Antibody Fv against an actinomycete SCP2 sterol-binding domain protein: substitutions at the interface, one variant at a time

The target is an SCP2 sterol-binding domain-containing protein from Actinomycetes, and this may be one domain of it: MTTKPAADEMFRFIGSTFEAARSDEAILAKMKGLQGTMKVITTDPDGVLIIDMATQEAREGSAEEEADATLRMSTTAANLFWQGELNLLASMTRGLVRVQGKKSLIVRVLPIATKLFPLYVQTVTDAGREDLLVEKPSPASA
The starting binder is an antibody Fv, heavy chain (HC) then light chain (LC), numbered sequentially along each chain: VH: QVQLVQSGAEVKKPGASVKVSCETSGYISRSDYISWVRQAPGHGLEWMGWIDLYDGDTNYAQKLQGRVTMTTDTSTSTAYMELRSLRSDDTAVYYCARNGNGTNSDAYWGQGTLVTVSS VL: DIQMTQSPSSVSASVGDRVTITCRASQGIDFQLAWFQHKPGKAPKLLIYAALNLESGVPSRFSGSGSGTDFTLTISSLQPEDFATYYCQQSYISPYTFGQGTRLEIK

A model of the two together, with the target as the first chain:
Amino acid sequence: MTTKPAADEMFRFIGSTFEAARSDEAILAKMKGLQGTMKVITTDPDGVLIIDMATQEAREGSAEEEADATLRMSTTAANLFWQGELNLLASMTRGLVRVQGKKSLIVRVLPIATKLFPLYVQTVTDAGREDLLVEKPSPASA
Amino acid sequence: QVQLVQSGAEVKKPGASVKVSCETSGYISRSDYISWVRQAPGHGLEWMGWIDLYDGDTNYAQKLQGRVTMTTDTSTSTAYMELRSLRSDDTAVYYCARNGNGTNSDAYWGQGTLVTVSS
Amino acid sequence: DIQMTQSPSSVSASVGDRVTITCRASQGIDFQLAWFQHKPGKAPKLLIYAALNLESGVPSRFSGSGSGTDFTLTISSLQPEDFATYYCQQSYISPYTFGQGTRLEIK
């Protein structure tokens, strides 16, 4: 089984995640003052996402578009990251996520991204795509 | 909130072994691991190694290679660190820690376990 | 192994002072550096992760800066509870080494 979202699903899931984040005053307050654009280039399937930190919006873009930071990863890695199942900095060291441009932007948005993980999971669940979510082991009895 | 609870203090003789447990609460993701860190009296913090909570893969400090074994029991959400062939300079407080924030940085720490090695 | 060298080894300061502690890595570690506060009888406490980010619940008087090989922890206005030993740690390449520590003392 290769559990991968389609390119248009990734755009929808992440876009809806940012829409939900804009409706949450606590999360929105943490995003205030951030500036810059991040370009995420995914493969297998291929896609390009532009995230604008000033507007807190995510949209489809093109690979040739300028951005302050560019991240390259597989679609599988992107789906794991947004569930909180990928160690981003370790993945950068291992070459699973490649970054060009302003690395400090990536680092500074990371704590905000972790607040978005539950919103992403809910978006995927609401879309009936629980097959994309990592199965969680049962906790041991106390 | 992630919490880590360690087993109690131990007194051991040189040449013995000690096995410290670390029970972690909360969800365990594919990116979670437990680090073990110790501090001998009058010394700084010393990284001992980590164990991946998801697949059990390990990585040990080279000076401890051959004397240390780290394991997990996923049914009880417990990590273990066993240190063999104890020496007096292994007297230390032993901590387990769990990474957080989508990084390798140890965000959550156990309370510490004093291991005293004396004849 | 990556050697982490902290400066100074100790610092004596008064409440309200600005304190700066540096950490130098023997090779580039990008942003994979954390700062910890450690008090006797307690577990280490994460202050700063990924060189720049304040851990949840840590007062805003703490900040981190730097990348590559040179990193700084700053306490903008020292409080009585800040007297402790501070450690940096890299998590770029195993073994994830700590600096030797900086002891921050009153006066």
């Amino acid at each position: 089984m290769t559990t991968k979202p389609a390119a248009d699903e990734m755009f929808r899931f992440i876009g809806s995640t940012f829409e939900a984040a804009r409706s949450d005053e606590a999360i929105l307050a943490k995003m205030k003052g951030l500036q810059g654009t991040m370009k995420v280039i995914t493969t297998d399937p291929d896609g390009v996402l532009i995230i604008d930190m000033a507007t807190q919006e995510a949209r489809e873009g093109s690979a040739e578009e300028e951005a302050d930071a560019t991240l390259r990863m597989s679609t599988t890695a992107a789906n794991l990251f947004w569930q909180g199942e990928l160690n981003l900095l370790a993945s950068m060291t291992r070459g699973l996520v490649r970054v060009q441009g302003k690395k400090s932007l990536i680092v500074r948005v990371l704590p905000i991204a972790t607040k978005l993980f539950p919103l992403y999971v809910q978006t995927v669940t609401d879309a009936g795509r629980e097959d994309l979510l990592v199965e969680k082991p049962s906790p041991a009895s106390a | 909130q992630v919490q880590l609870v360690q087993s109690g203090a131990e007194v051991k003789k040189p040449g013995a072994s000690v096995k410290v447990s670390c029970e972690t609460s909360g969800y365990i993701s594919r990116s979670d691991y437990i680090s073990w860190v110790r501090q001998a009296p009058g010394h700084g913090l010393e990284w001992m190694g980590w164990i991946d909570l998801y697949d059990g893969d390990t990585n040990y400090a080279q000076k401890l290679q051959g004397r240390v074994t780290m394991t997990t029991d996923t049914s009880t959400s417990t990590a273990y660190m066993e240190l063999r062939s104890l020496r007096s300079d292994d007297t230390a407080v032993y901590y387990c820690a769990r990474n957080g924030n989508g990084t390798n940085s140890d965000a959550y720490w156990g309370q510490g376990t004093l291991v005293t090695v004396s004849s | 192994d990556i050697q982490m060298t902290q400066s100074p080894s100790s610092v004596s300061a008064s409440v309200g002072d600005r304190v700066t502690i540096t950490c130098r890595a023997s090779q580039g570690i990008d942003f994979q550096l954390a700062w910890f506060q450690h008090k006797p009888g307690k577990a280490p406490k994460l202050l700063i992760y990924a060189a720049l980010n304040l851990e949840s619940g840590v007062p805003s008087r703490f900040s981190g800066s730097g990348s590559g090989t040179d990193f700084t922890l700053t306490i903008s206005s020292l409080q009585p509870e800040d007297f402790a030993t501070y450690y940096c740690q890299q998590s770029y390449i195993s073994p994830y080494t700590f600096g030797q520590g900086t002891r921050l003392e009153i006066k």

SCP2 domains are known for holding lipids such as sterols in a greasy pocket. The effects on binding described here were all calculated, as were the structures; nothing was measured. Each variant was built on the template, meaning the best predicted design up to that point, and replaced it only if it was predicted to be better.

The modelled site on the target had two helical stretches, L80 to T93 (broken by a loop at G84 to N87) and K103 to T114, plus a loop at V134 and E135. It was mostly greasy, with leucines and valines, but had charged residues at its edges: E85 and E135 negative, K103 and R108 positive. In the starting model the HC covered the E85 loop. Y27 bonded to E85, R30 made a hydrogen bond to E85 through its own backbone, and T103 and N104 both bonded to N87. The LC covered the second helix, where D30 formed a salt bridge with K103, F31 lay against K103, S104 and V107, and L52 and N53 reached V107. LC Q32 and Y92 met the first helix around L89 and T93.

The first variant carried the LC substitution Y96W, in CDR-L3. It was a better predicted binder than the starting design, and W96 was carried forward. Neither the old tyrosine nor the new tryptophan had a steady contact with the target, so the contacts do not explain the predicted gain. An indirect effect, through neighboring binder residues, is possible but unproven.

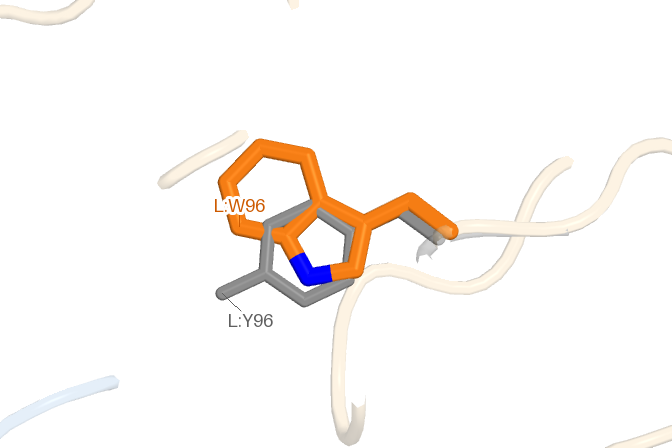
Close-up of LC Y96W, with the old side chain in gray and the new one in orange; target residues would be blue, but none is close enough to be drawn. These views use one predicted model apiece and draw its polar contacts as dashes; the description keeps to bonds found in a majority of the models.

Next came LC Q32E, in CDR-L1. It was a poorer predicted binder, so the template kept Q32. The glutamine side chain had bonded to the backbone of target L89 and to T93, while also lying against L89. Glutamate is nearly the same size, and it kept the T93 bond and the L89 contact but lost the bond to the L89 backbone. A plausible reason is that a negative charge suits this largely uncharged patch less well than a neutral amide.

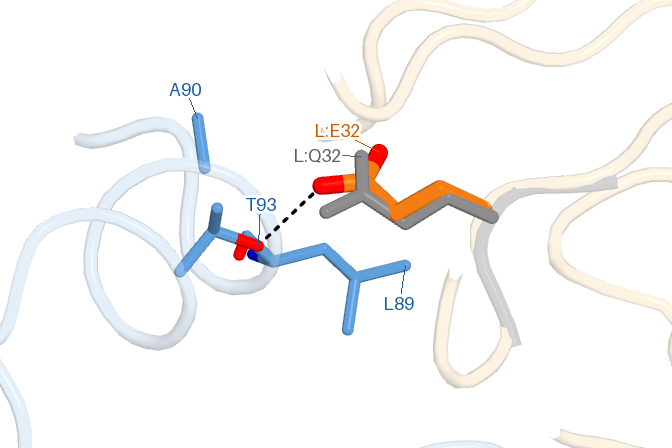
Close-up of LC Q32E beside target residues L89, A90 and T93.

The substitution LC L52N, in CDR-L2, was predicted to be strongly damaging, and the template stayed as it was. L52 had rested against V107 and R108 on the target's second helix. With asparagine there, the modelling settled on no trustworthy placement of the binder, so the new contacts cannot be described. The likely cause is polarity: asparagine is a poor substitute for a greasy side chain against a valine.

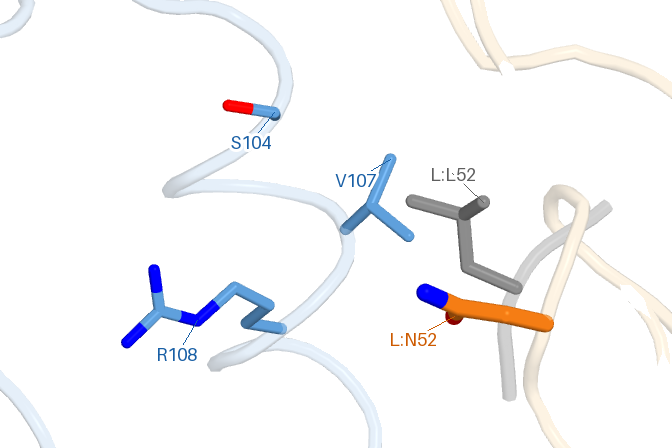
Close-up of LC L52N beside target residues S104, V107 and R108.

Another variant combined HC Y27W (CDR-H1), HC L53S (CDR-H2) and LC Y49L (framework). Predicted affinity fell, and none of the three was kept. Y27 had bonded to E85 and K136 and lain against both; W27 kept only the contact with K136. LC Y49 had touched P111, and L49 did not. HC position 53 had no steady target contact before or after. HC S31 picked up a bond to the backbone of G84, which evidently did not make up the difference. Tryptophan cannot replace tyrosine's hydroxyl, which may have mattered beside charged residues, but the three substitutions were never separated.

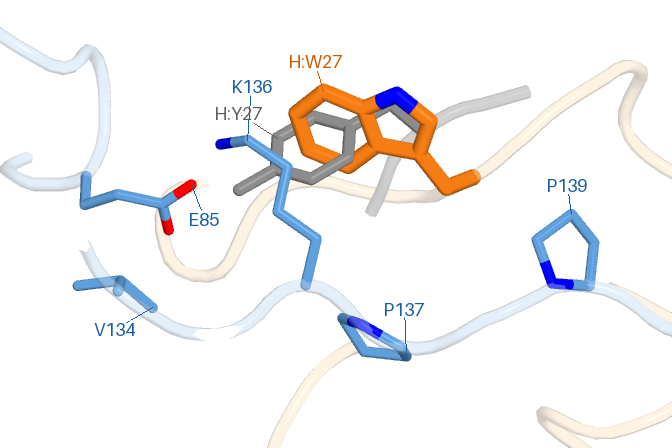
Close-up of HC Y27W beside target residues E85, V134, K136, P137 and P139.

LC position 52 was then tried with valine, as L52V. This too brought a large predicted loss, and L52 stayed. The leucine's contacts with V107 and R108 were the ones at stake, and again no reliable placement emerged to show what replaced them. Valine is greasy like leucine but shorter, so size appears to matter here as well as greasiness.

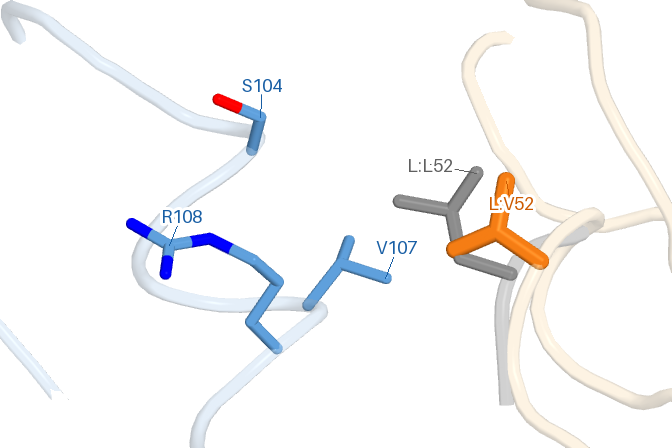
Close-up of LC L52V beside target residues S104, V107 and R108.

At the neighboring CDR-L2 position, LC N53Y was a far poorer predicted binder, and N53 was retained. The asparagine side chain had bonded to the backbone of target V107 and sat against V107 and P111. No dependable model was obtained with tyrosine. The simplest inference is bulk: a large ring probably does not fit where a small amide sat close to the helix.

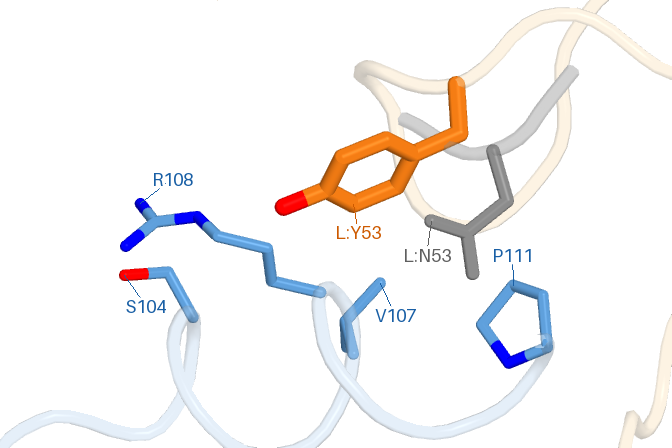
Close-up of LC N53Y beside target residues S104, V107, R108 and P111.

In CDR-H1, HC R30I was predicted to be severely damaging, so the template kept R30. That arginine had lain against E85 and had also bonded to E85 through its backbone, an interaction that does not depend directly on the side chain. The isoleucine variant gave no trustworthy pose, which leaves the explanation open. One possibility is shape, since isoleucine branches right beside the backbone and could disturb the loop at this point.

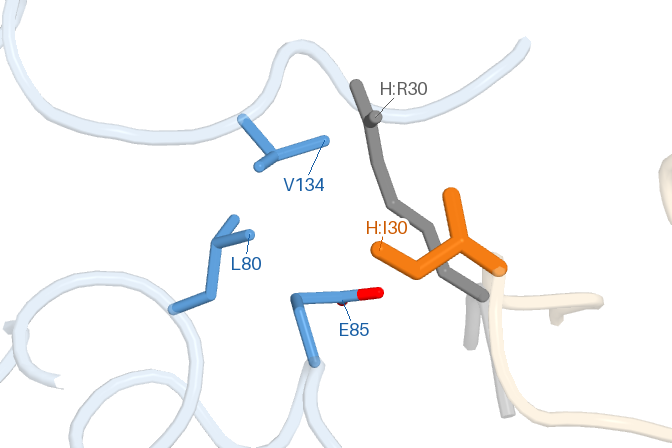
Close-up of HC R30I beside target residues L80, E85 and V134.

HC Y54K, in CDR-H2, was predicted to be tolerated, with affinity essentially unchanged. As it brought no predicted improvement, the template kept Y54. Neither tyrosine nor lysine had a steady contact with the target, which fits the flat result. The only difference noted nearby was that HC R30 now also rested against V134.

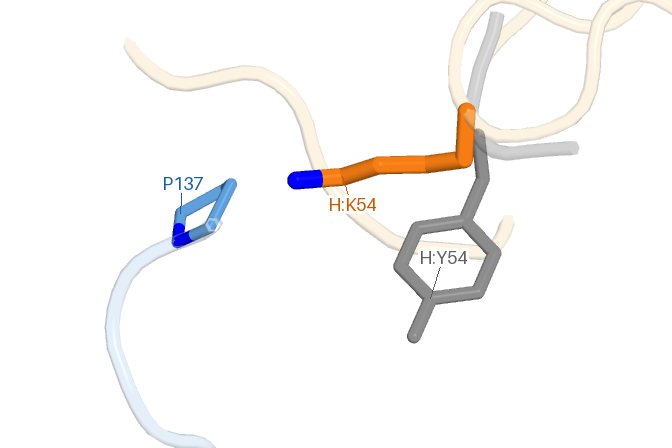
Close-up of HC Y54K beside target residue P137.

A triple variant carried HC I28F and S31L in CDR-H1 and HC N104L in CDR-H3. It was a poorer predicted binder and was not carried forward. N104 had bonded to N87; L104 instead lay against L88, L89 and L110. L31 moved from N87 to L86, and F28 only grazed E85. The whole binder shifted, giving HC D52 a salt bridge with R94 but losing the R30 backbone bond to E85, the LC N53 contact with V107 and the LC Y92 contact with T93. The added greasy contact may not have paid for the lost polar ones, though the blame cannot be divided among the three.

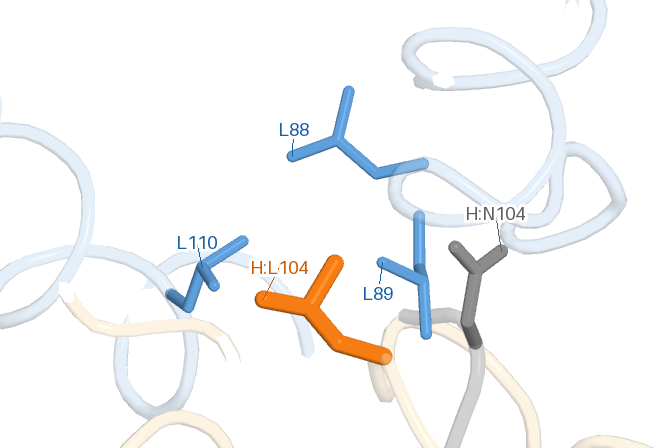
Close-up of HC N104L beside target residues L88, L89 and L110, with the old binder laid onto the new pose.

LC position 32 came up again, this time as Q32N. This was a better predicted binder, and N32 joined the template alongside W96. On contacts alone that is surprising: the glutamine's bonds to T93 and the L89 backbone disappeared, and the shorter asparagine merely brushed L89 and T93. The contacts therefore do not account for the predicted gain. Asparagine does keep the neutral amide while taking up less room, which may be enough.

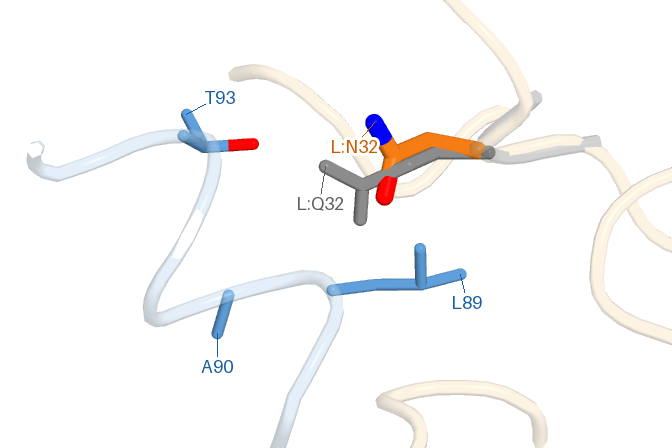
Close-up of LC Q32N beside target residues L89, A90 and T93.

The next variant joined HC R30L + Y33N, both in CDR-H1, with HC T103F in CDR-H3. Predicted affinity fell sharply, and the template was unchanged. L30 kept the backbone bond to E85 and gained contact with V134. Position 33 touched nothing steadily in either form. F103 left L89, where T103 had rested, and lay against L110. Since position 30 held its bond, the large phenylalanine is one suspect, but this variant alone cannot show that.

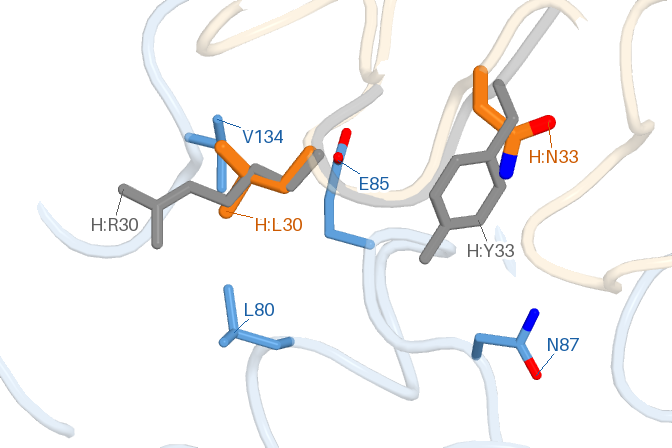
Close-up of HC R30L and Y33N beside target residues L80, E85, N87 and V134.

A related combination was HC R30L + D52S + T103F, with position 52 in CDR-H2. It was also a poorer predicted binder, though the loss was less severe, and it was set aside. L30 kept its backbone bond to E85 and rested against L80, E85 and V134. D52 and S52 both lacked steady contact. F103 again moved away from L89, this time to L110 and T114. The variant therefore gained greasy contact yet was predicted to bind less well, so contact area by itself was not a good guide.

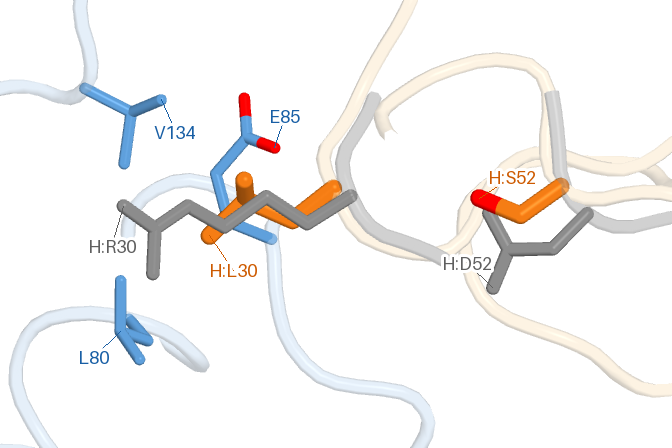
Close-up of HC R30L and D52S beside target residues L80, E85 and V134.

Three other HC substitutions were made together: S31T in CDR-H1, D55N in CDR-H2 and N101R in CDR-H3. The combination was predicted to be advantageous, and all three entered the template. N101 had only grazed L110 and T114. R101 formed a salt bridge with E85, and its side chain bonded to the backbone of Q83 and G84. T31 touched E85 and L86 as well as N87, while position 55 had no steady contact in either form. The pose shifted, and Y27 exchanged K136 for E135. A positive side chain facing E85 is a sensible reason for the predicted gain, but the credit belongs to the set, as none was tested alone.

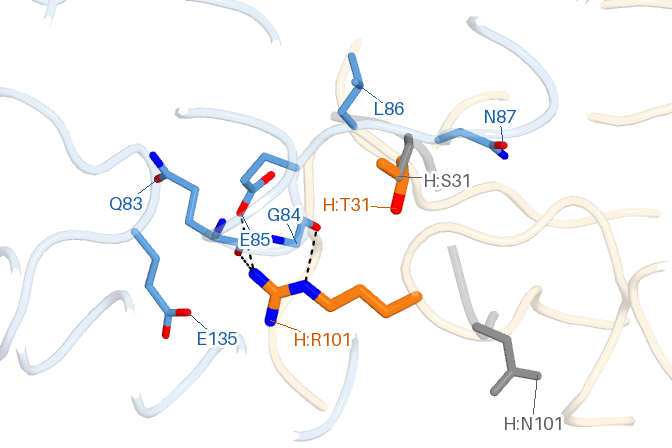
Close-up of HC S31T and N101R beside target residues Q83, G84, E85, L86, N87 and E135.

With asparagine now at LC position 32, glutamate was tried there again, as N32E. It was a far poorer predicted binder, and N32 stayed. E32 actually formed a hydrogen bond to T93, where N32 had only brushed L89 and T93. One more bond did not rescue it, which again suggests that a negative charge is unwelcome at this spot.

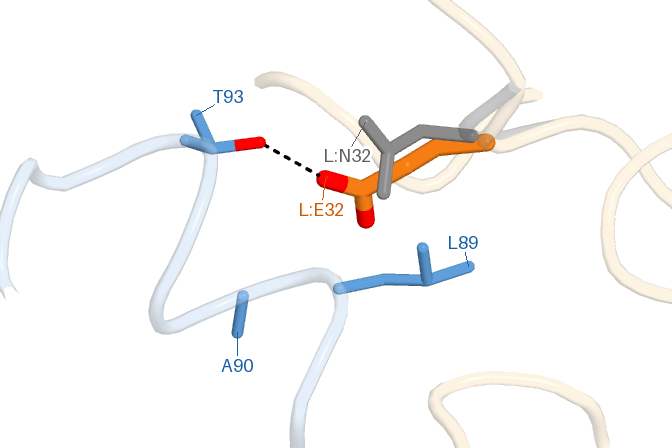
Close-up of LC N32E beside target residues L89, A90 and T93.

HC R30L was then made by itself. It was predicted to be neutral, so R30 remained in the template. Leucine kept the backbone bond to E85 and the contacts with E85 and V134, losing only the one with L80. Y27 moved back from E135 to K136. Leucine's flexible, greasy side chain seems able to stand in for the arginine here, so the positive charge at position 30 does not look essential.

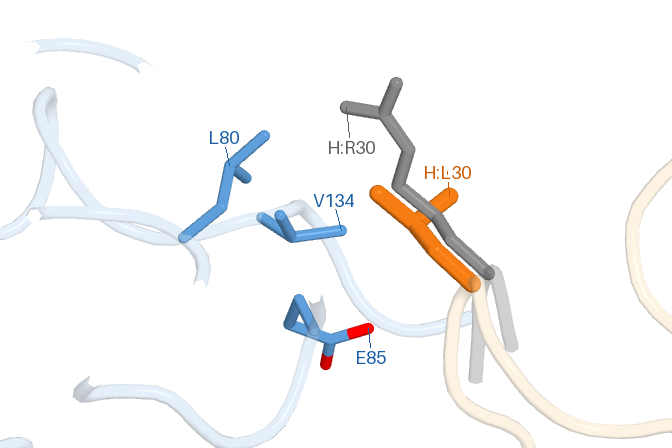
Close-up of HC R30L beside target residues L80, E85 and V134.

HC T103F was also made by itself, and it was a poorer predicted binder; T103 was kept. The backbone bond to N87 survived, and F103 added contacts with L110 and T114, while LC N53 regained contact with V107. The loss is therefore not explained by missing contacts. The ring's bulk may strain the fit in a way the contacts do not show.

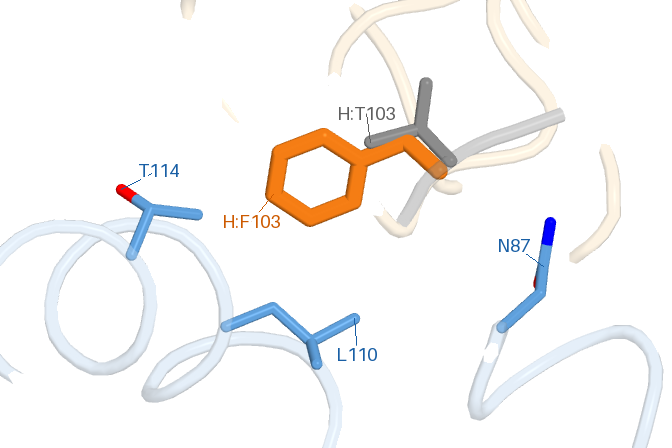
Close-up of HC T103F beside target residues N87, L110 and T114.

Another triple variant paired HC R30L + T103F with LC I29V, in CDR-L1. The predicted loss was large, and the template was not altered. The pose shifted: L30 only grazed L80 and lost its backbone bond to E85, and F103 touched L110 but lost its backbone bond to N87. LC position 29 had no steady contact before or after. Phenylalanine at 103 was unfavorable alone and probably contributed, but I29V was never isolated, so its share is unknown.

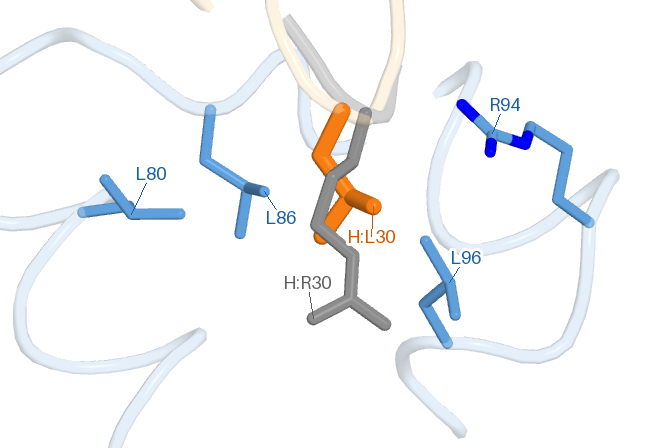
Close-up of HC R30L beside target residues L80, L86, R94 and L96, with the old binder laid onto the new pose.

The best predicted design was therefore the template carrying LC Y96W + Q32N and HC S31T + D55N + N101R, a far better predicted binder than the starting Fv: VH: QVQLVQSGAEVKKPGASVKVSCETSGYISRTDYISWVRQAPGHGLEWMGWIDLYNGDTNYAQKLQGRVTMTTDTSTSTAYMELRSLRSDDTAVYYCARNGRGTNSDAYWGQGTLVTVSS VL: DIQMTQSPSSVSASVGDRVTITCRASQGIDFNLAWFQHKPGKAPKLLIYAALNLESGVPSRFSGSGSGTDFTLTISSLQPEDFATYYCQQSYISPWTFGQGTRLEIK

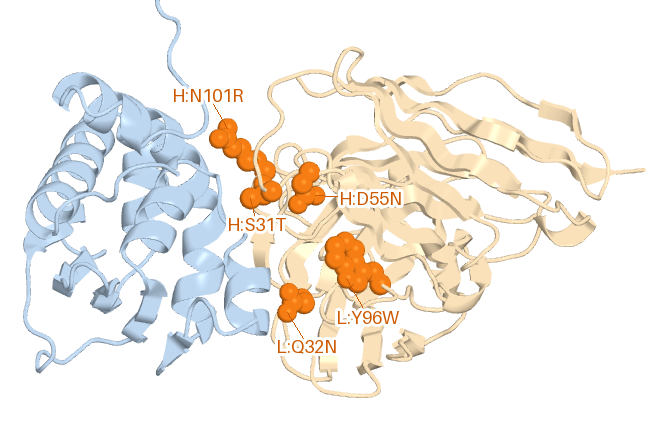
The whole final complex, with the target in pale blue, the binder in pale orange and the side chains that differ from the start as orange spheres.

For this target, the predictions favor an HC that answers the negative charge of E85 and an LC that fits closely on the second helix. On the HC, R101 facing E85, Q83 and G84 looks valuable, with T31 beside it, although they arrived together with D55N. Position 30 accepts arginine or leucine but not, as far as tested, isoleucine. Position 103 wants a small side chain such as threonine, since phenylalanine lost out alone and in every combination. Y27 and N104 are best left alone, with less certainty, because they were changed only in groups.

On the LC, position 52 wants leucine, as both a polar and a shorter greasy side chain were heavily penalized. Position 53 favors a small amide that can bond to the V107 backbone, and tyrosine should be avoided. Position 32 favors a neutral amide, asparagine over glutamine, and not glutamate. W96 is favored for reasons the contacts do not reveal. D30, F31 and Y92 make contacts worth preserving, but were not tested. More broadly, extra greasy contact or one more hydrogen bond did not reliably bring a predicted gain here; size and charge that suit each spot were the better guide.